# Tuning a minibinder along a strand and a helix of a Nudix hydrolase

The starting design was an 88-residue minibinder that laid a strand and a helix against its target, a Nudix hydrolase domain-containing protein from Gammaproteobacteria.

Target sequence: MRTRRSARLLILNASHNLLLFRFVHTQDALAGHAYWATPGGGVEEGESFEQAALRELYEETGIRRNDPGPSRRERCFVMTLPSGERVQAHERFFIINVSGDEIDTLGWSENEKSVIASYYWWSISALNATTETVYPDNLVEMLTSMDSDSSGK

Starting design: QRRRGGLRVRQRSEREWDVTLDGTFYILRVLPDASAELSDPRRQVTDRFSGEETVIEYLGDGLERGYSPESARILARLADEVREAARQ

Predicted structure:
């Protein structure tokens, strides 16, 4: 089974709310699936996880950074891509702090435009209370343990 | 309310524990570089933490609804065992 490396972005605004995208699939192998997920995407040929994090940040939000900081968590699991291919996902998560809520969606790919229905800035309490499907499924625990681990005070 | 789903731990080896947190089963492993992995074998998901202290904090945060004096002692004992394994 092929390993697919991805950079994922935990983008937090000044209110400590997390940016999530809502995905609704109708035409691909994930058809009938709707969920919220962190921004990010696949690491390209010749690219590091850090380079992918910065590229995806710019493409998906218009935000430019020179350094994404260290990855804070890793996750490995089996997933099915929109193509129908099953892969061993290897994800690294980066925290990105932003001062405002504006994002620029002009950089979304054709695939992203076809499946991203909306975005929202979620509080931790809203994430804890929601019955909607959110990926990763341990997002609240991930965020709260990073706060206690944080040296960026 | 009663202790429901709290924390249960069984050490399998010097570097491996069975951990049940609020009814969900995990395998905790401490790697030679002192990083830790928490695996849910039913879902085939593995989370990797940069150090033993961060996985303990993660498990403690997960206990928020079922926290009890007994769960706190179990977590503290696990933390000692994990810290000892990370030193080796």
């Amino acid at each position: 089974m092929r390993t697919r490396r991805s950079a994922r972005l935990l983008i937090l605004n000044a209110s400590h709310n997390l940016l999530l995208f809502r995905f609704v699939h109708t035409q691909d192998a994930l058809a009938g699936h709707a969920y919220w997920a962190t921004p990010g995407g696949g690491v390209e040929e010749g690219e590091s996880f850090e380079q992918a994090a910065l590229r995806e940040l710019y493409e998906e939000t218009g935000i430019r950074r020179n350094d994404p900081g260290p990855s804070r968590r890793e996750r490995c699991f089996v997933m099915t891509l929109p193509s129908g291919e099953r892969v061993q996902a290897h994800e690294r998560f980066f925290i990105i702090n932003v001062s405002g809520d504006e994002i620029d969606t002009l950089g979304w790919s054709e695939n992203e435009k076809s499946v991203i229905a909306s975005y929202y800035w979620w509080s931790i309490s809203a994430l804890n209370a929601t019955t909607e499907t959110v990926y990763p499924d341990n997002l609240v625990e991930m965020l709260t343990s990073m706060d206690s681990d944080s040296s960026g005070k | 309310q009663r202790r429901r789903g709290g924390l249960r731990v069984r050490q399998r080896s010097e570097r491996e524990w069975d951990v049940t947190l609020d009814g969900t089963f995990y395998i905790l492993r401490v790697l030679p570089d002192a990083s830790a992995e928490l695996s849910d074998p039913r879902r085939q998901v593995t989370d990797r933490f940069s150090g033993e202290e961060t996985v303990i904090e993660y498990l403690g945060d997960g206990l928020e609804r079922g926290y009890s004096p007994e769960s706190a002692r179990i977590l503290a004992r696990l933390a000692d065992e994990v810290r000892e394994a990370a030193r080796q």

All structures and binding effects here were computed rather than measured, reflecting how a structure prediction model judged each interface.

The binder's fifth strand paired with a target strand, its Thr46 and Arg48 making backbone hydrogen bonds to target Cys76 and Glu74. Binder Asp47 and Arg43 formed salt bridges with target Arg75 and Asp137, respectively. Alongside, the binder's first helix set Tyr58 and Asp61 against the target helix bearing Glu141, Thr144 and Ser145.

Each mutant was built on the best design so far, the baseline, and compared with it.

## The paired strand and the neighboring helix

Val45Gln was predicted to bind more weakly than the starting design. On the binder's strand, valine had rested against target Arg75 and Phe77, and with glutamine the model could not place the binder reliably. A small hydrophobic group may have suited the aromatic ring and the arginine's carbon chain better than a flexible amide, at least in this background. Valine stayed.

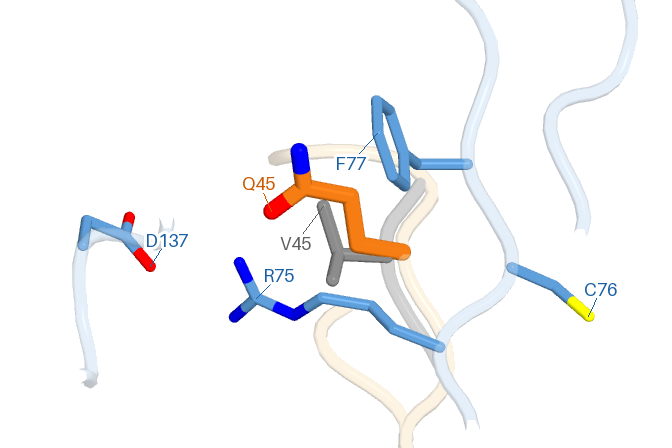
Val45Gln overlaid on the baseline pose, with the old side chain in gray, the new one in orange, and target Arg75, Cys76, Phe77 and Asp137 in blue. Dashes in these pictures mark polar contacts in a single prediction; some don't hold up in repeat predictions, and the text doesn't count them.

Glu57Arg, on the binder's helix, was predicted to bind far more tightly. Glutamate had only grazed target Ser145 and Ser148. Arginine lay against Ser145 and hydrogen-bonded to both its backbone and Ser148. A long hydrogen-bond donor probably suited this spot, and positive charge may also have helped beside the target's acidic Asp147 and Asp149. This mutant became the baseline.

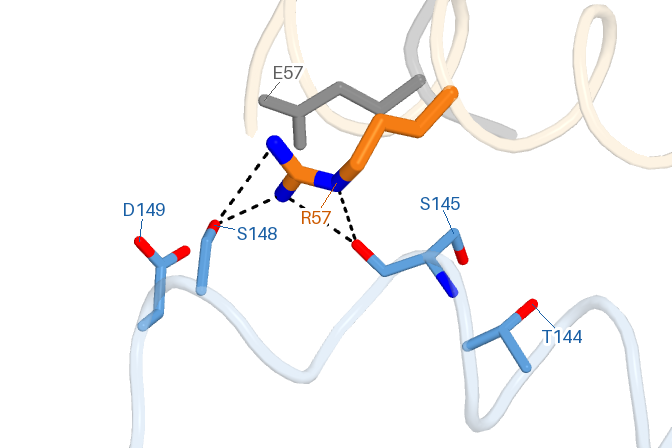
Glu57Arg beside target Thr144, Ser145, Ser148 and Asp149.

With Thr54Tyr, predicted binding was much weaker, and the mutation was dropped. Threonine, a helical turn from binder Arg57, had made only glancing contact with target Arg73, Ser145 and Asp149. The mutant gave no dependable structure, and those faint contacts do not explain so large a loss.

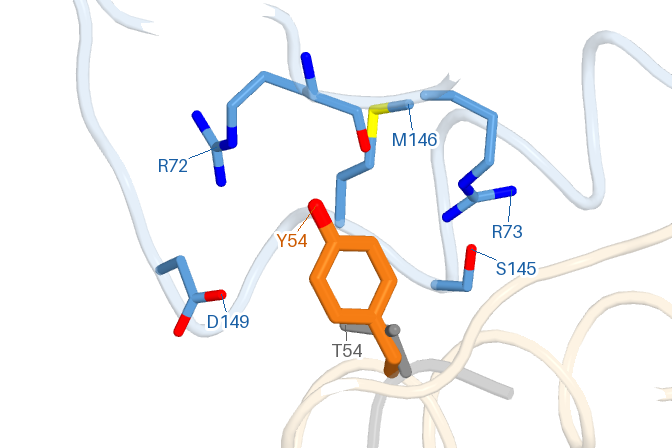
Thr54Tyr overlaid on the baseline pose near target Arg73, Ser145, Met146 and Asp149.

Thr46Ala + Phe49Trp + Thr54Gln was also predicted to bind far more weakly. In the baseline, Thr46 had paired with target Cys76, Phe49 had leaned on target Arg73, and Thr54 had sat at the fringe. The mutant's placement was uncertain. Alanine favors strands less than threonine does, and tryptophan needs more room than phenylalanine, but no single mutation could be blamed.

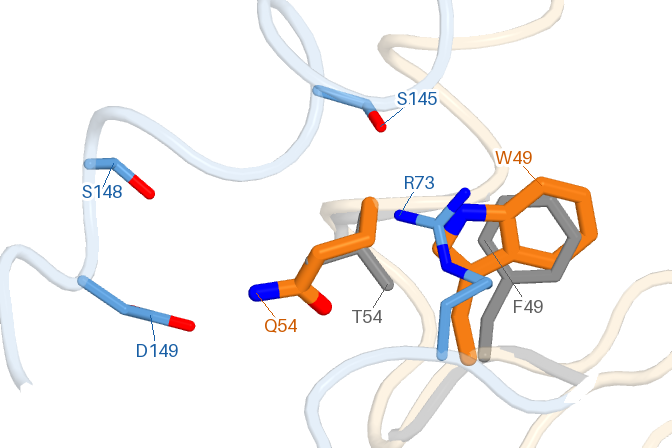
Thr54Gln and Phe49Trp on the baseline pose, with target Arg73, Ser145, Ser148 and Asp149.

Val45Gln, now in the presence of Arg57, weakened predicted binding sharply. Valine had still been resting on target Arg75 and Phe77, and its replacement again left the complex poorly defined. The added helix contacts were apparently not enough to make glutamine acceptable here.

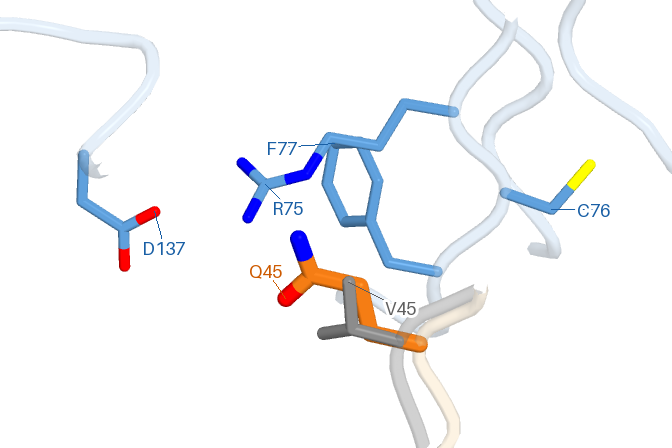
Val45Gln on the baseline pose, next to target Arg75, Cys76, Phe77 and Asp137.

## Tyr58 and the strand beside it

Gln44Asp + Val45Leu + Tyr58Arg was predicted to bind much more weakly. Binder Gln44 had only brushed target residues 76 to 78, next to the Val45 contact. Tyr58 had done more, hydrogen-bonding to target Asn138 and nestling against Asn138, Glu141 and Ser145. Losing that ring is a plausible cause, though with three mutations and no trustworthy structure it remains a guess.

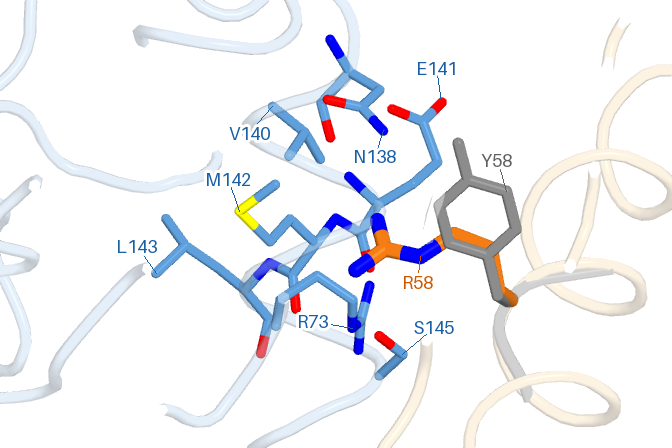
Tyr58Arg on the baseline pose, among target Asn138, Glu141, Met142 and Ser145.

Tyr58Glu alone brought a large fall in predicted binding. The model found no convincing arrangement to replace the tyrosine's contacts. Glutamate lacks the broad ring and would bring negative charge near target Glu141, either of which could have hurt. This single mutation pointed to Tyr58 as an anchor.

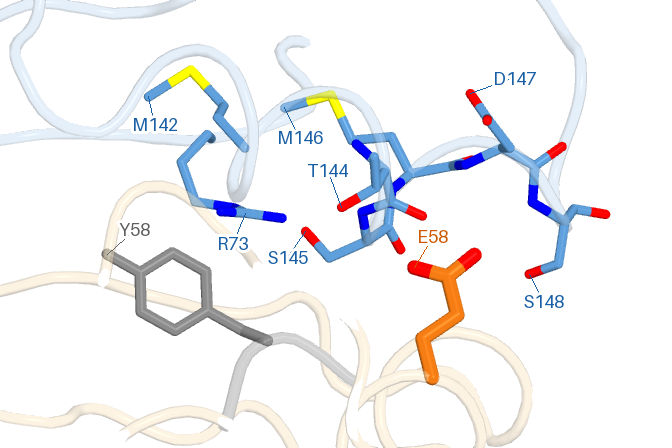
Tyr58Glu on the baseline pose, with target Arg73, Met142, Thr144 and Ser145.

Val45Phe + Arg48Ala + Tyr58Trp was predicted to bind far more weakly too. It enlarged the side chains facing target Phe77 and Asn138, and shortened the residue whose backbone paired with target Glu74. No new contacts could be read with confidence. Tryptophan is aromatic but lacks tyrosine's hydroxyl, which may have mattered, although the strand mutations could equally have been responsible.

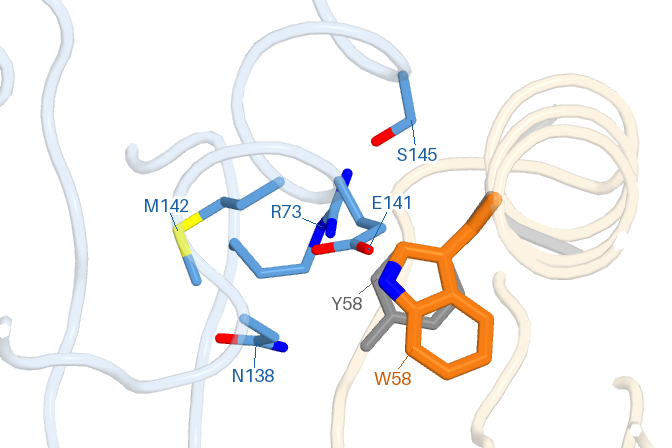
Tyr58Trp on the baseline pose, near target Asn138, Glu141, Met142 and Ser145.

## Polar contacts across the interface

For Thr46Val, the prediction was much weaker binding. Threonine had bonded to target Cys76 through its backbone, which valine could also do, yet the binder no longer had a clear position. The two side chains are similar in shape, so the hydroxyl may have mattered, but the contacts do not show how.

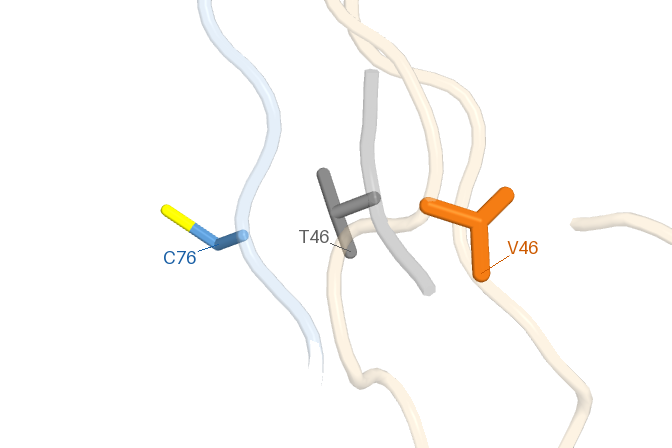
Thr46Val on the baseline pose, opposite target Cys76.

Arg43His + Asp47Asn + Asp61Leu was predicted to bind far more weakly, leaving Glu57Arg as the baseline's only mutation. Arg43, in a binder loop, had formed a salt bridge with target Asp137. Asp47 had bridged to target Arg75 and hydrogen-bonded to Asn138, while Asp61 had hydrogen-bonded to target Thr144. The mutant could not be placed reliably. Removing charge from both salt bridges was probably costly, though the three effects could not be separated.

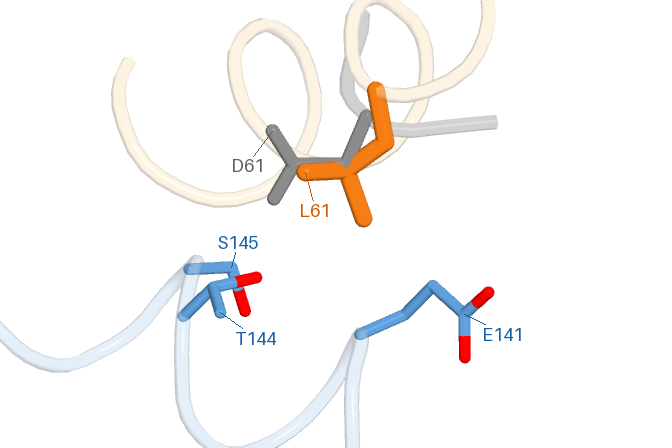
Asp61Leu on the baseline pose, beside target Glu141, Thr144 and Ser145.

## The helix face and its strand neighbors

Gly62Leu was predicted to bind more tightly and joined the baseline. Glycine had made no lasting contact from the binder's helix, whereas leucine reached target Glu141. Leucine may have helped by covering the glutamate's carbon chain, and it also favors a helix more than glycine does. The gain came even though binder Arg57 lost its hydrogen bond to target Ser148.

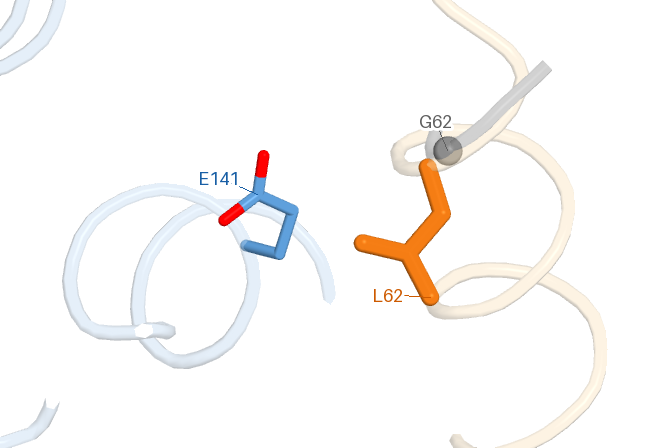
Gly62Leu next to target Glu141.

Predicted binding dropped steeply with Thr46Val + Asp47Pro + Tyr58Glu, which was set aside. The original residues had engaged target Cys76, Arg75 and Asn138, and no credible complex emerged without them. Two of these mutations had already fared badly alone. Proline, besides removing the salt bridge, tends to disrupt a strand.

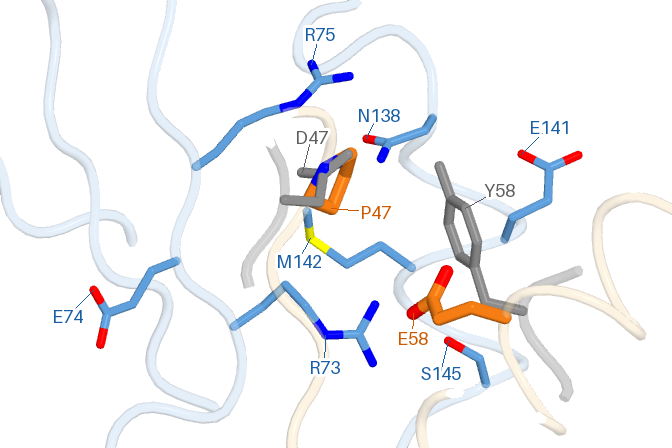
Tyr58Glu and Asp47Pro on the baseline pose, with target Arg75, Asn138, Glu141 and Ser145.

Thr54Tyr, this time alongside Leu62, left predicted binding about the same and was not kept. Threonine had skimmed target Arg73, Ser145 and Asp147, while tyrosine lay against target Asp149 and hydrogen-bonded to it. Only Leu62 distinguished this mutant from the earlier Thr54Tyr, so a better-seated helix may have made the ring tolerable.

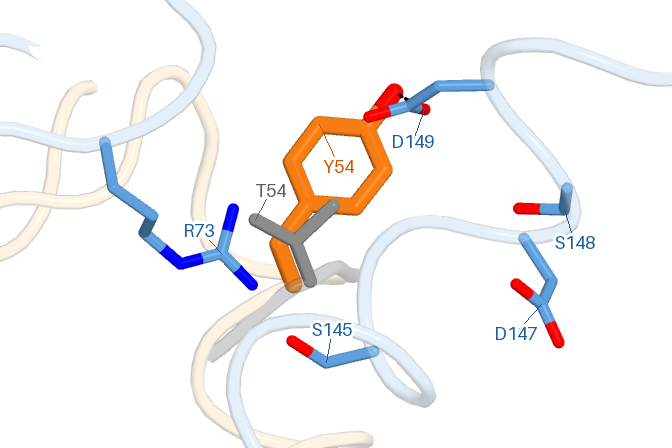
Thr54Tyr near target Arg73, Ser145, Asp147 and Asp149.

Val45Gln + Thr54Tyr + Asp61Ala was predicted to bind more tightly, and all three mutations were carried forward. Gln45 kept valine's contacts with target Arg75 and Phe77. Tyr54 now touched and hydrogen-bonded to target Asp147. Ala61 stayed against target Glu141 but gave up the hydrogen bond to Thr144. Elsewhere, binder Tyr58 gained contact with target Met142, while binder Asp47 and Arg57 lost their hydrogen bonds to target Asn138 and the Ser145 backbone, respectively.

Removing a negative charge beside target Glu141 may have eased repulsion, but Asp61Ala was never tested alone, so the credit belongs to the combination. The contacts do not explain why Gln45, twice unfavorable, was accepted here.

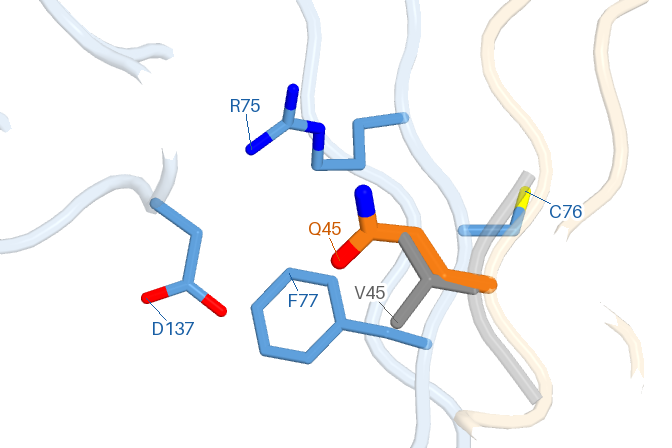
Val45Gln with target Arg75, Cys76, Phe77 and Asp137.

## Side chains facing target Asp147, Val78 and Arg75

Arg57Phe was predicted to bind much more weakly, so arginine stayed. In this baseline it had lain against target Ser145 and formed a salt bridge with Asp147. Phenylalanine offers neither charge nor a hydrogen-bond donor, which probably suited this polar patch poorly, and the binder's position became uncertain.

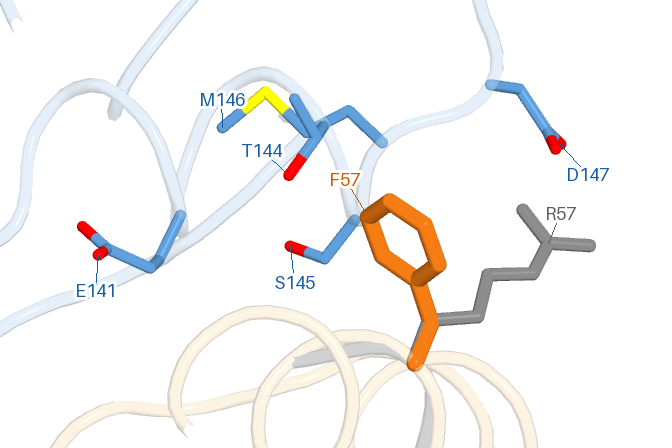
Arg57Phe on the baseline pose, near target Thr144, Ser145, Met146 and Asp147.

Gln44Met made no appreciable difference to predicted binding. Both side chains reached from the binder's strand to target Val78, and the more hydrophobic one apparently added little. Glutamine was retained.

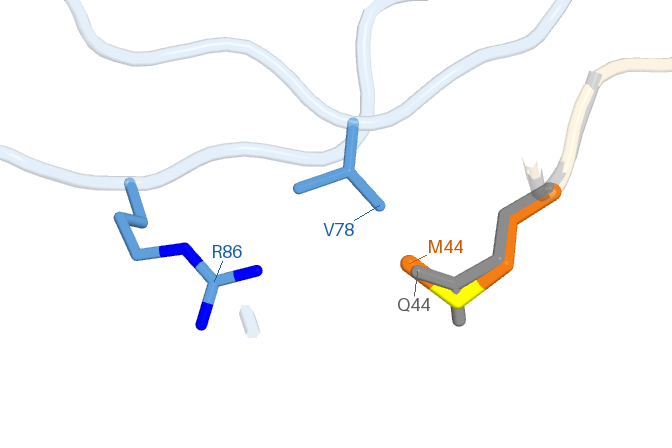
Gln44Met with target Val78 and Arg86.

With Asp47Asn, the design was predicted to bind far more weakly, and aspartate was kept. It had lain against target Arg75 in a salt bridge, and the mutant yielded no reliable complex. Because asparagine is nearly the same size but neutral, the charge was probably what counted.

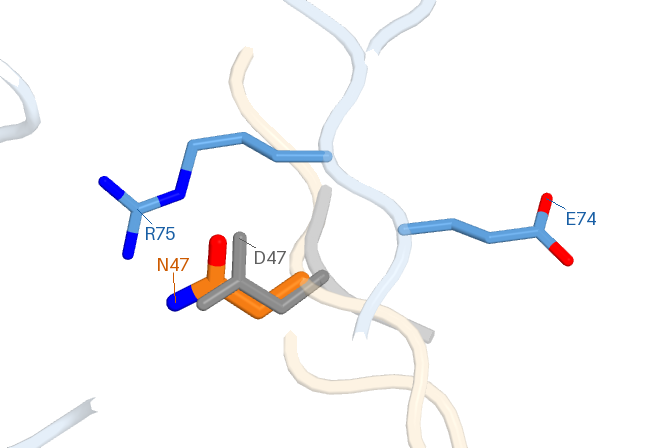
Asp47Asn on the baseline pose, beside target Glu74 and Arg75.

## The whole interface

The best design overall carried Val45Gln + Thr54Tyr + Glu57Arg + Asp61Ala + Gly62Leu. It was predicted to bind far more tightly than the start, with a confidently modelled interface in which binder Arg65 also formed a salt bridge with target Glu141 and a hydrogen bond to the backbone of target Asn128.

Final design: QRRRGGLRVRQRSEREWDVTLDGTFYILRVLPDASAELSDPRRQQTDRFSGEEYVIRYLGALLERGYSPESARILARLADEVREAARQ

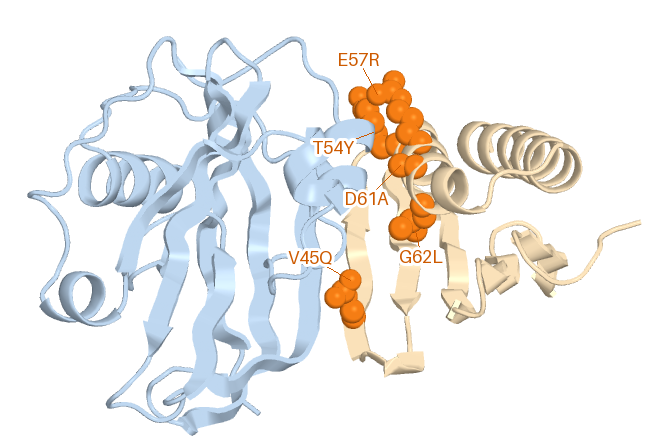
The final complex, with the target in pale blue, the binder in pale orange and side chains that differ from the start as orange spheres.

The predictions favored a binder strand paired with target Glu74 and Cys76, carrying threonine at 46 and a negative charge at 47 for target Arg75. On the binder's helix, they favored arginine at 57 near target Ser145 and Asp147, tyrosine at 58 against target Asn138 and the adjoining helix, and leucine at 62 over target Glu141.

Binder position 44 accepted glutamine or methionine. Gln45 and Tyr54 depended on their background, and Ala61 was favored only as part of a combination with them. The changes to avoid, by these predictions, were neutralizing Asp47, swapping Thr46 for valine, putting glutamate or phenylalanine at 57, and replacing the Tyr58 ring with a charged side chain.